# Exploring a minibinder for a Sphingomonas GNAT family N-acetyltransferase

The target is a GNAT family N-acetyltransferase from Sphingomonas, possibly a single domain of it: MSSEALVDRALDASAINVICNHPSVLPGVGLGADRVDVSALIADPRNIALLGEHGGALFHRTGPGVYAAHDFFLPEGRGQWALRASREMLARMFGEFRARLIWAETPVENRACRMFNRWLGFKSEGVSRHAAYPGAEPADYETFVLEYYQCR

The starting minibinder is: MKKSKKELDEIEKEGDEAGEELAKMLKEEAKKYKKSKNEKEQKKIMKKIDELYEIQEKIFAEFMKLLE

In silico complex, binder last:
């Protein structure tokens, strides 16, 4: 119905940092860290941040056409809006930004995020045990993958 | 207040089943769209696809509330 986009490319970290450090968002996106700062990631033009009214995602380029996705949705956006916005973001990544593969890691305990990934069409590639960053405690993470051919 | 592991497992199973069912319906409509050469038929199929996406989004939101 509406032709207007739910998200647009963000070139500045400030709004994203506010959302990612929100008490209701930080536990998921920070993976145990006391705060996050995405300034360095967004300053790299190879990375794509997409942001809308209730959050968005940062797509960190990990290889040619390969992106790691990091979602950050405020509580008011975690149902219908998040699914709709994420479909739009994935379409833009595979189209406009020429992604070939998008992947995400989720702690196995985060059932909502795992279901979200499956409803978006991601396929599980399995579970591995590792630390999210140097000094973090090891935990089990499930890796989800969406390839260009799968979103058709 | 907190749901048991068994309850969460059941909610997750029901959610995945609903998601698969909706994905099948969308795939069937997409196949009809690709085979159609009639513009009026294509618009009708696309309207159905939009309706299915709206249903998907609402059902997904219900499962997210149950898993919180």
């Amino acid at each position: 119905m509406s032709s207007e986009a739910l998200v647009d490319r963000a070139l500045d970290a400030s709004a994203i940092n506010v959302i990612c450090n929100h008490p209701s968002v930080l536990p998921g996106v920070g993976l145990g860290a006391d705060r996050v700062d995405v300034s360095a990631l967004i300053a790299d033009p190879r990375n794509i941040a997409l942001l809308g009214e209730h959050g968005g995602a940062l797509f960190h380029r990990t290889g040619p056409g390969v992106y790691a996705a990091h979602d950050f949705f405020l509580p008011e956006g975690r149902g219908q809006w998040a699914l709709r916005a994420s479909r739009e973001m994935l379409a833009r990544m595979f189209g406009e930004f020429r992604a070939r593969l998008i992947w995400a890691e989720t702690p196995v305990e985060n059932r909502a995020c795992r279901m979200f990934n499956r409803w978006l069409g991601f396929k599980s590639e399995g579970v591995s045990r590792h630390a999210a960053y140097p000094g973090a405690e090891p935990a089990d993470y499930e890796t989800f993958v969406l390839e260009y051919y799968q979103c058709r | 207040m907190k749901k048991s592991k068994k309850e969460l497992d059941e909610i997750e199973k029901e959610g995945d089943e609903a998601g698969e069912e909706l994905a099948k319906m969308l795939k069937e409509e997409a196949k009809k769209y690709k085979k159609s050469k009639n513009e009026k038929e294509q618009k009708k199929i696309m309207k159905k696809i939009d309706e299915l996406y709206e249903i998907q989004e609402k059902i997904f939101a219900e499962f997210m509330k149950l898993l919180e």

Every structure here, and every gain, loss or lack of change, is computed rather than measured.

## p.Gly15Ser and p.Asp50Asn

Does binding survive the binder mutations p.Gly15Ser and p.Asp50Asn intact?

Yes, and it is predicted to improve, making this variant the reference for what follows. In the binder's first helix, Gly15 hydrogen-bonds to target Trp119 through its backbone. Ser15 also bonds to Trp119 and adds packing against target Met115. Binder Phe63 gains contact with Trp119, while binder Asp16 loses its packing on target Arg118. Position 50, in the second helix, makes no lasting contact either way, so serine is the likelier contributor, though it is not tested alone.

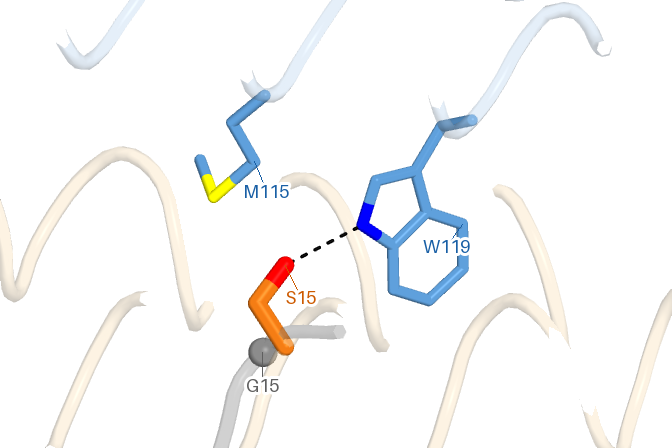
The p.Gly15Ser site with target Met115 and Trp119, showing the old side chain in gray, the new in orange and target residues in blue. Dashes in these pictures mark polar contacts in a single prediction; the text counts only contacts that most of the models share.

## p.Leu22Met

Would p.Leu22Met compromise the binder's hold on the target?

Unlikely; the predicted hold stays about the same. Leu22, in the first helix, rests against target Trp119, whereas methionine only grazes it, suggesting that this contact contributes little. The reference keeps leucine.

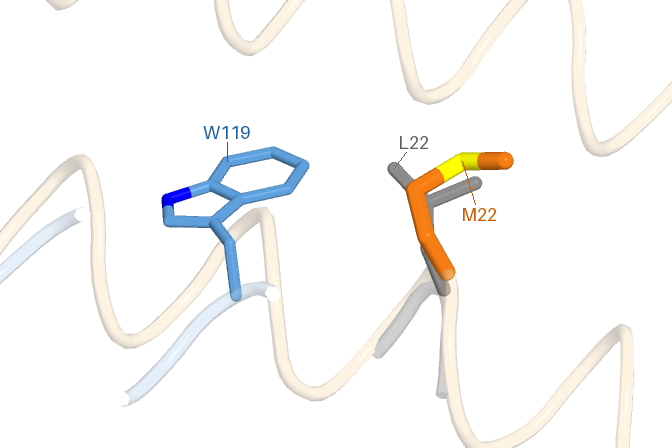
The p.Leu22Met mutation beside target Trp119.

## p.Leu22Ile and p.Lys58Gln

Do p.Leu22Ile and p.Lys58Gln push affinity up or down?

Neither direction, the prediction suggests. Isoleucine preserves leucine's hydrophobic contact with target Trp119, and in the second helix glutamine, like lysine, only brushes target Gln80. Binder Asp16 and Glu57 pick up packing on target Arg118 and Leu83, respectively, without evident benefit. Neither mutation is kept.

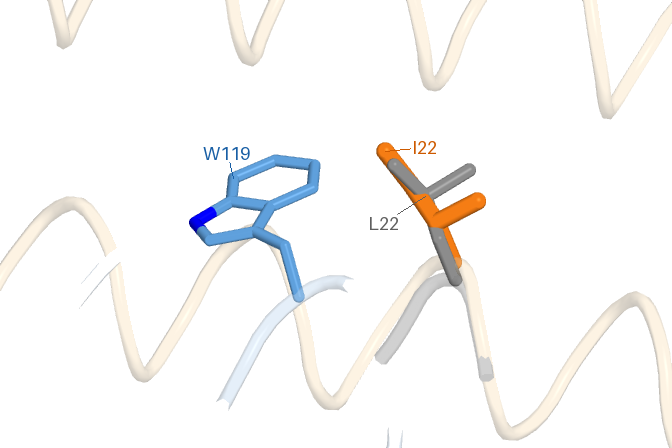
The p.Leu22Ile mutation beside target Trp119.

## p.Asp9Met, p.Met64Leu and p.Leu67Tyr

Could p.Asp9Met, p.Met64Leu and p.Leu67Tyr weaken the interaction?

Yes, it is predicted to weaken greatly, and the reference stands. Uncharged Met9 loses the salt bridge that aspartate makes to target Arg111. Late in the second helix, Leu64 trades target Ala112 for Arg78, and the bulkier Tyr67 also leaves Ala112. Binder Glu12 loses its bridge to target Arg114, and binder Ala61 its contact with target Gly79. Lost charge pairing and disturbed packing may both matter, but no single mutation can be blamed.

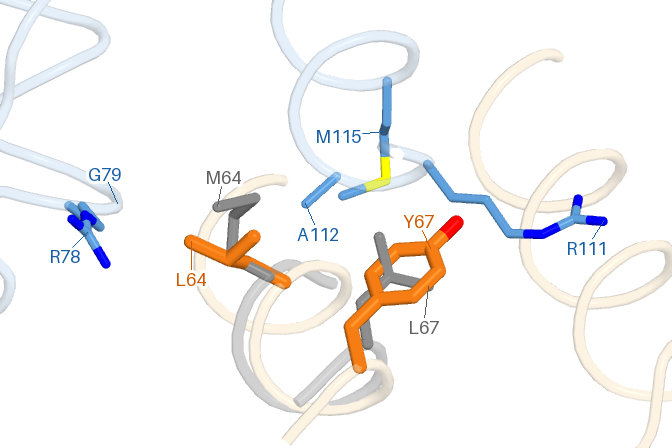
The p.Met64Leu and p.Leu67Tyr mutations with target Arg78, Gly79, Arg111, Ala112 and Met115.

## p.Asp16Glu

Does binding survive p.Asp16Glu intact?

Yes, predicted binding is essentially unchanged. Asp16, in the first helix, scarcely reaches target Arg118, while the longer glutamate lies against it and forms a salt bridge. The cost of shedding water and ordering flexible side chains may offset that attraction. Aspartate stays.

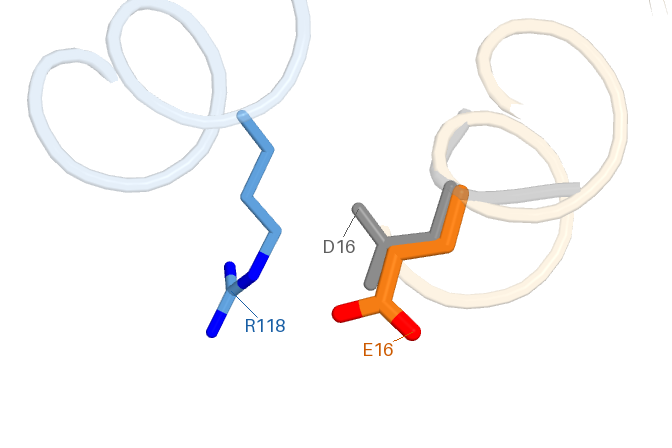
The p.Asp16Glu mutation beside target Arg118.

## p.Phe63Leu

Would p.Phe63Leu compromise the binder's hold?

Yes, the modelled hold is far weaker, so phenylalanine stays. Both side chains reach from the second helix to target Met115 and Trp119. Binder Ala61 loses target Gly79, but binder Glu12 and Ser15 gain contacts, so the contacts alone do not explain so large a drop. The broad phenyl ring may fill this space better than leucine can.

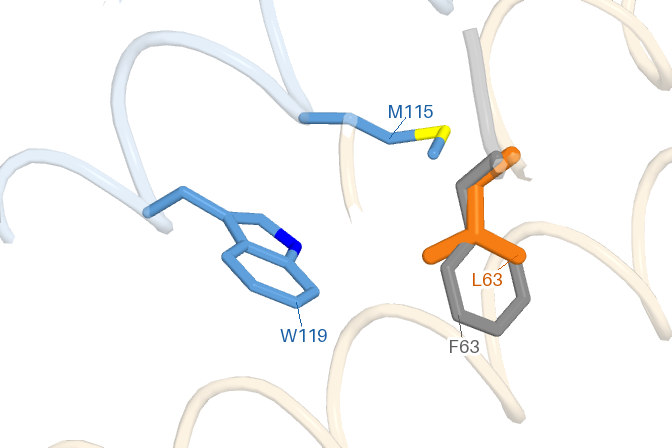
The p.Phe63Leu mutation with target Met115 and Trp119.

## p.Gly19Asn

Which way does p.Gly19Asn move the binder's affinity?

Up, by prediction, and this variant becomes the reference. Gly19, in the first helix, hardly meets target Trp119. Asparagine lies against that residue and hydrogen-bonds to the backbone of target Arg118, and binder Asp16 regains its packing on Arg118. These gains apparently outweigh the loss of binder Glu12's bridge to target Arg114 and binder Met64's contact with target Met115.

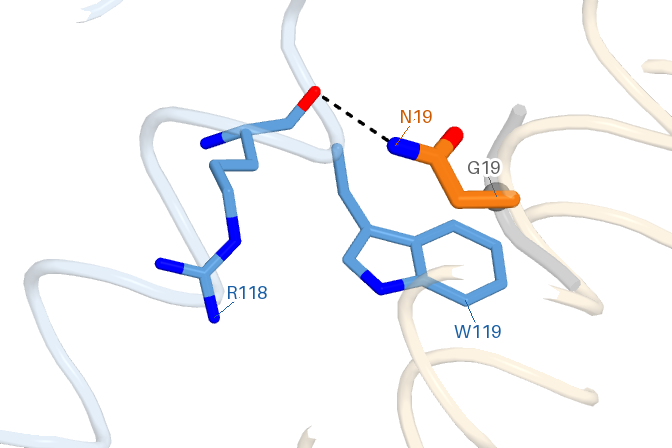
The p.Gly19Asn mutation with target Arg118 and Trp119.

## p.Glu12Asp, p.Gln56His and p.Met64Leu

Could p.Glu12Asp, p.Gln56His and p.Met64Leu weaken the interaction?

Unlikely; they are predicted to strengthen it, and all three enter the reference. The shorter Asp12 keeps the salt bridges to target Arg111 and Arg118 but gives up packing on Arg111. His56 stays against target Trp119, losing glutamine's contact with target Leu83 and its hydrogen bond to target Arg87. Leu64 keeps target Ala112 and adds Arg78, while binder Lys58 settles against target Gln80.

This mixed exchange offers no clear cause. Since p.Met64Leu also appears in an earlier variant that fares much worse, the result shows how little a group's outcome says about one member.

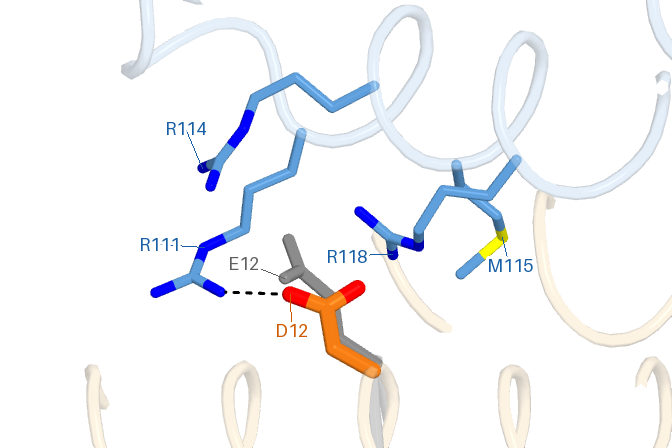
The p.Glu12Asp mutation with target Arg111, Arg114, Met115 and Arg118.

## p.Met46Gln, p.Tyr53Glu and p.Glu68Gln

Does binding survive p.Met46Gln, p.Tyr53Glu and p.Glu68Gln intact?

Yes, at about the same computed strength, and the reference is unchanged. Glu53, in the second helix, keeps tyrosine's packing on target Arg87 and adds a salt bridge, and binder His56 gains a hydrogen bond to the same arginine. Competition from water may limit the value of these polar links. Binder positions 46 and 68 have no stable target contact before or after.

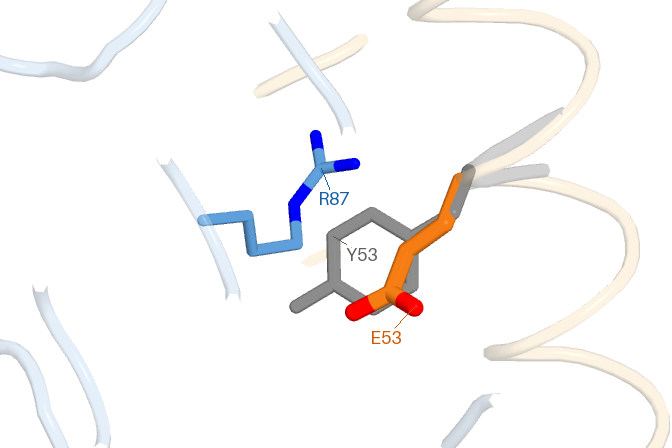
The p.Tyr53Glu mutation beside target Arg87.

## p.Phe60Leu

Would p.Phe60Leu loosen the binder's hold?

Yes, the predicted hold weakens, and the mutation is dropped. From the second helix, Phe60 spans target Gly79, Leu83, Met115, Phe116 and Trp119. Leucine reaches all but Gly79, and packing is also lost between binder Glu57 and target Arg87 and between binder Leu64 and target Arg78. The smaller side chain probably fills this hydrophobic patch less completely.

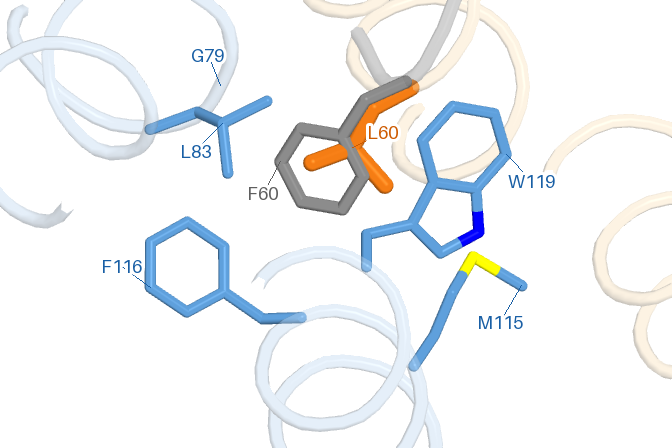
The p.Phe60Leu mutation with target Gly79, Leu83, Met115, Phe116 and Trp119.

## p.Phe60Trp and p.Phe63Leu

Do p.Phe60Trp and p.Phe63Leu push affinity up or down?

Down, in the prediction, so neither is kept. Trp60 retains phenylalanine's partners and adds a hydrogen bond to the backbone of target Arg78. However, Leu63 loses target Met115, binder Ala18 and Leu22 lose target Trp119, and binder Leu64 loses target Ala112. The larger ring may displace its neighbors, but p.Phe63Leu is harmful alone in an earlier reference, so tryptophan's own effect is unresolved.

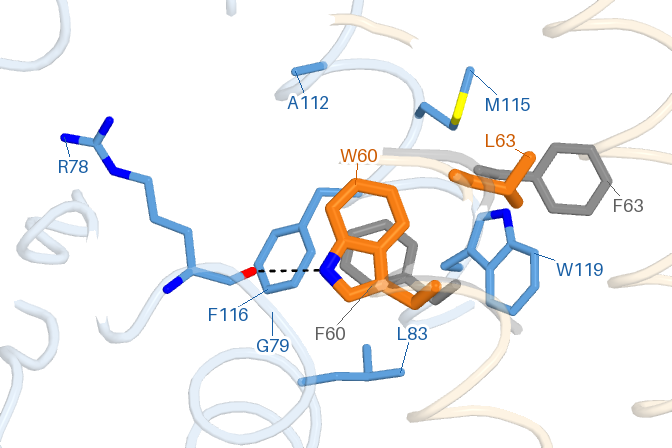
The p.Phe60Trp and p.Phe63Leu mutations with target Arg78, Gly79, Leu83, Ala112, Met115, Phe116 and Trp119.

## p.Asp12Glu, p.Asn19Arg and p.Phe60Arg

Could p.Asp12Glu, p.Asn19Arg and p.Phe60Arg weaken the interaction?

Yes, a severe weakening is predicted, and the reference stands. The binder cannot be placed reliably on the target, so its new contacts are unknown. Glu12 is tolerated in earlier references, which casts suspicion on the arginines. They replace Asn19's hydrogen-bonding amide and Phe60's hydrophobic ring with positive charges, facing a target surface already rich in arginine.

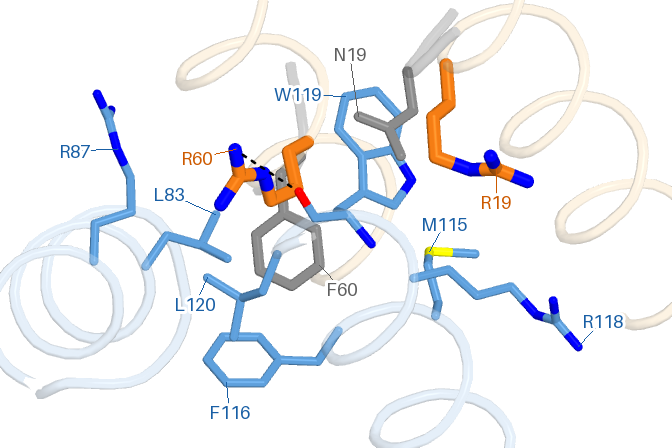
The p.Phe60Arg and p.Asn19Arg mutations with target Leu83, Arg87, Met115, Phe116, Arg118, Trp119 and Leu120.

## p.Lys34Glu and p.Phe60Asn

Does binding survive p.Lys34Glu and p.Phe60Asn intact?

No, predicted binding falls sharply, and both are discarded. Glu34 removes a positive charge near target Arg152 but makes only glancing contact with it. Asn60 keeps target Leu83 and Trp119 while losing Gly79, Met115 and Phe116. A small polar side chain on this hydrophobic patch plausibly costs more than the relief of repulsion returns, although the mutations are not tested separately.

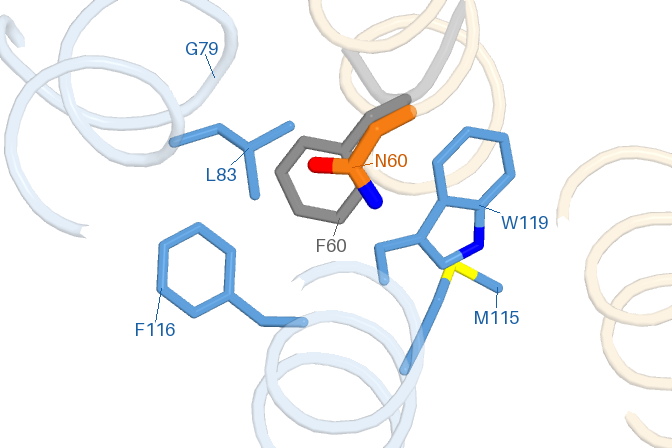
The p.Phe60Asn mutation with target Gly79, Leu83, Met115, Phe116 and Trp119.

## p.Asn19Ser, p.Phe63Tyr and p.Leu64Pro

Would p.Asn19Ser, p.Phe63Tyr and p.Leu64Pro compromise the binder's hold?

Yes, the hold is expected to be much weaker, so none is kept. Ser19 lacks the bond to target Arg118's backbone, Tyr63 loses target Met115, and Pro64 leaves target Arg78 and only skims Ala112 and Met115. Target Arg118 also loses its bridge to binder Asp12 while gaining one to binder Glu20. Proline may distort the second helix, but any of the three could contribute.

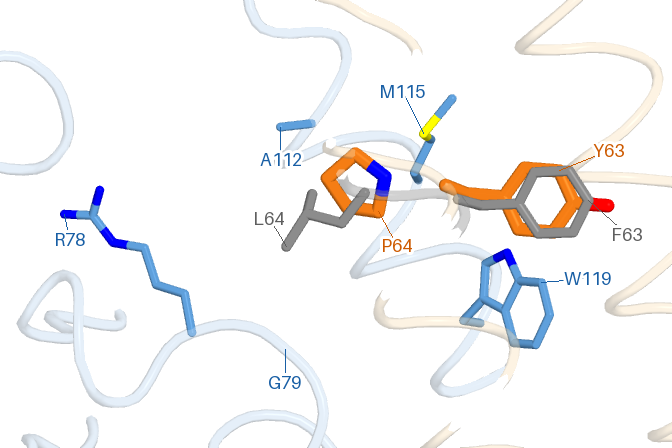
The p.Leu64Pro and p.Phe63Tyr mutations with target Arg78, Gly79, Ala112, Met115 and Trp119.

## p.Tyr53Trp and p.Lys58Asn

Do p.Tyr53Trp and p.Lys58Asn raise or lower affinity?

Neither, it seems from the prediction. Trp53 lies against target Arg87 as tyrosine does, and Asn58 replaces lysine's packing on target Gln80 with a hydrogen bond. These look like even exchanges, and the reference stays.

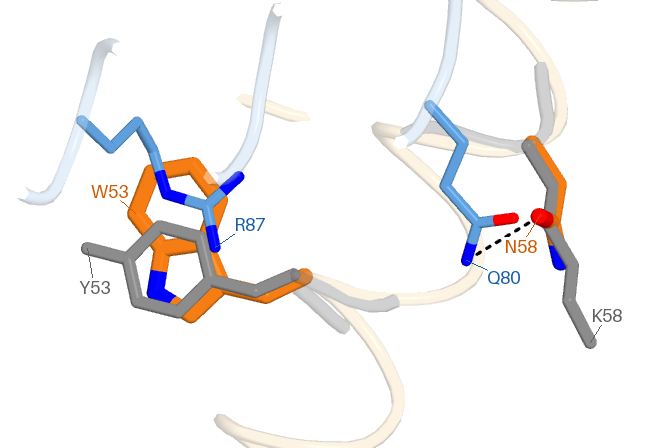
The p.Tyr53Trp and p.Lys58Asn mutations with target Gln80 and Arg87.

## p.Tyr53Gln

Could p.Tyr53Gln weaken the interaction?

Unlikely; the modelled strength stays similar, and the reference keeps tyrosine. Gln53 still rests on target Arg87 and adds a backbone hydrogen bond to it, while binder His56 also bonds to that arginine. Binder position 53 appears not to need an aromatic ring.

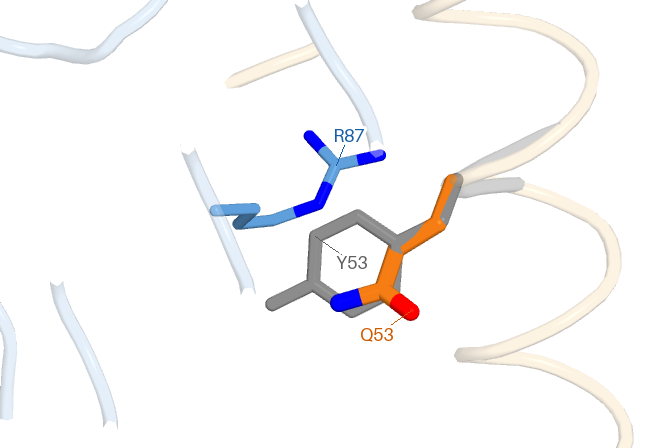
The p.Tyr53Gln mutation beside target Arg87.

## What does this target want from a binder?

The best design carries p.Glu12Asp, p.Gly15Ser, p.Gly19Asn, p.Asp50Asn, p.Gln56His and p.Met64Leu. It is predicted to bind far better than the start, with a confidently modelled interface.

Its sequence is: MKKSKKELDEIDKESDEANEELAKMLKEEAKKYKKSKNEKEQKKIMKKINELYEIHEKIFAEFLKLLE

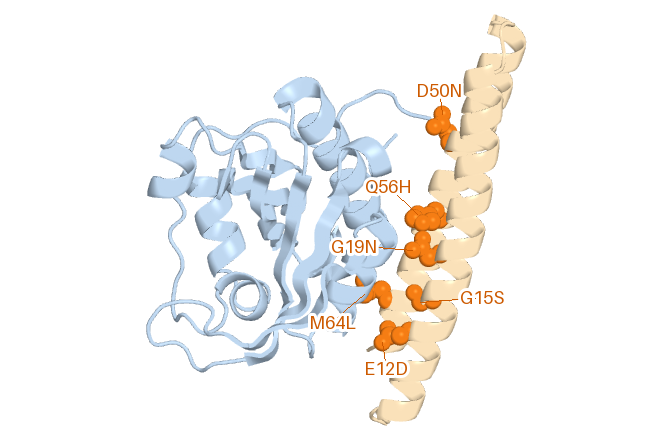
The final complex, with the target in pale blue, the binder in pale orange and side chains that differ from the start as orange spheres.

The predictions favor a hydrophobic center, with binder Phe60 and Phe63 covering the patch around target Met115 and Trp119, and binder Leu64 and Leu67 extending the packing to target Ala112. Beside it, they favor compact hydrogen-bonding side chains over glycine: asparagine at binder position 19 and, less certainly, serine at 15.

Around this center, binder Asp9, Asp12, Asp16 and Glu57 pair with target Arg111, Arg118, Arg84 and Arg87, although adding salt bridges brings no clear predicted gain. Binder positions 22, 53 and 58 tolerate the substitutions tried.

The predictions argue against shrinking either central phenylalanine to leucine. With less certainty, because the evidence comes from combined mutations, they also disfavor a polar or charged residue at binder position 60, arginine at 19, proline at 64, and losing the acid at 9 while enlarging 67.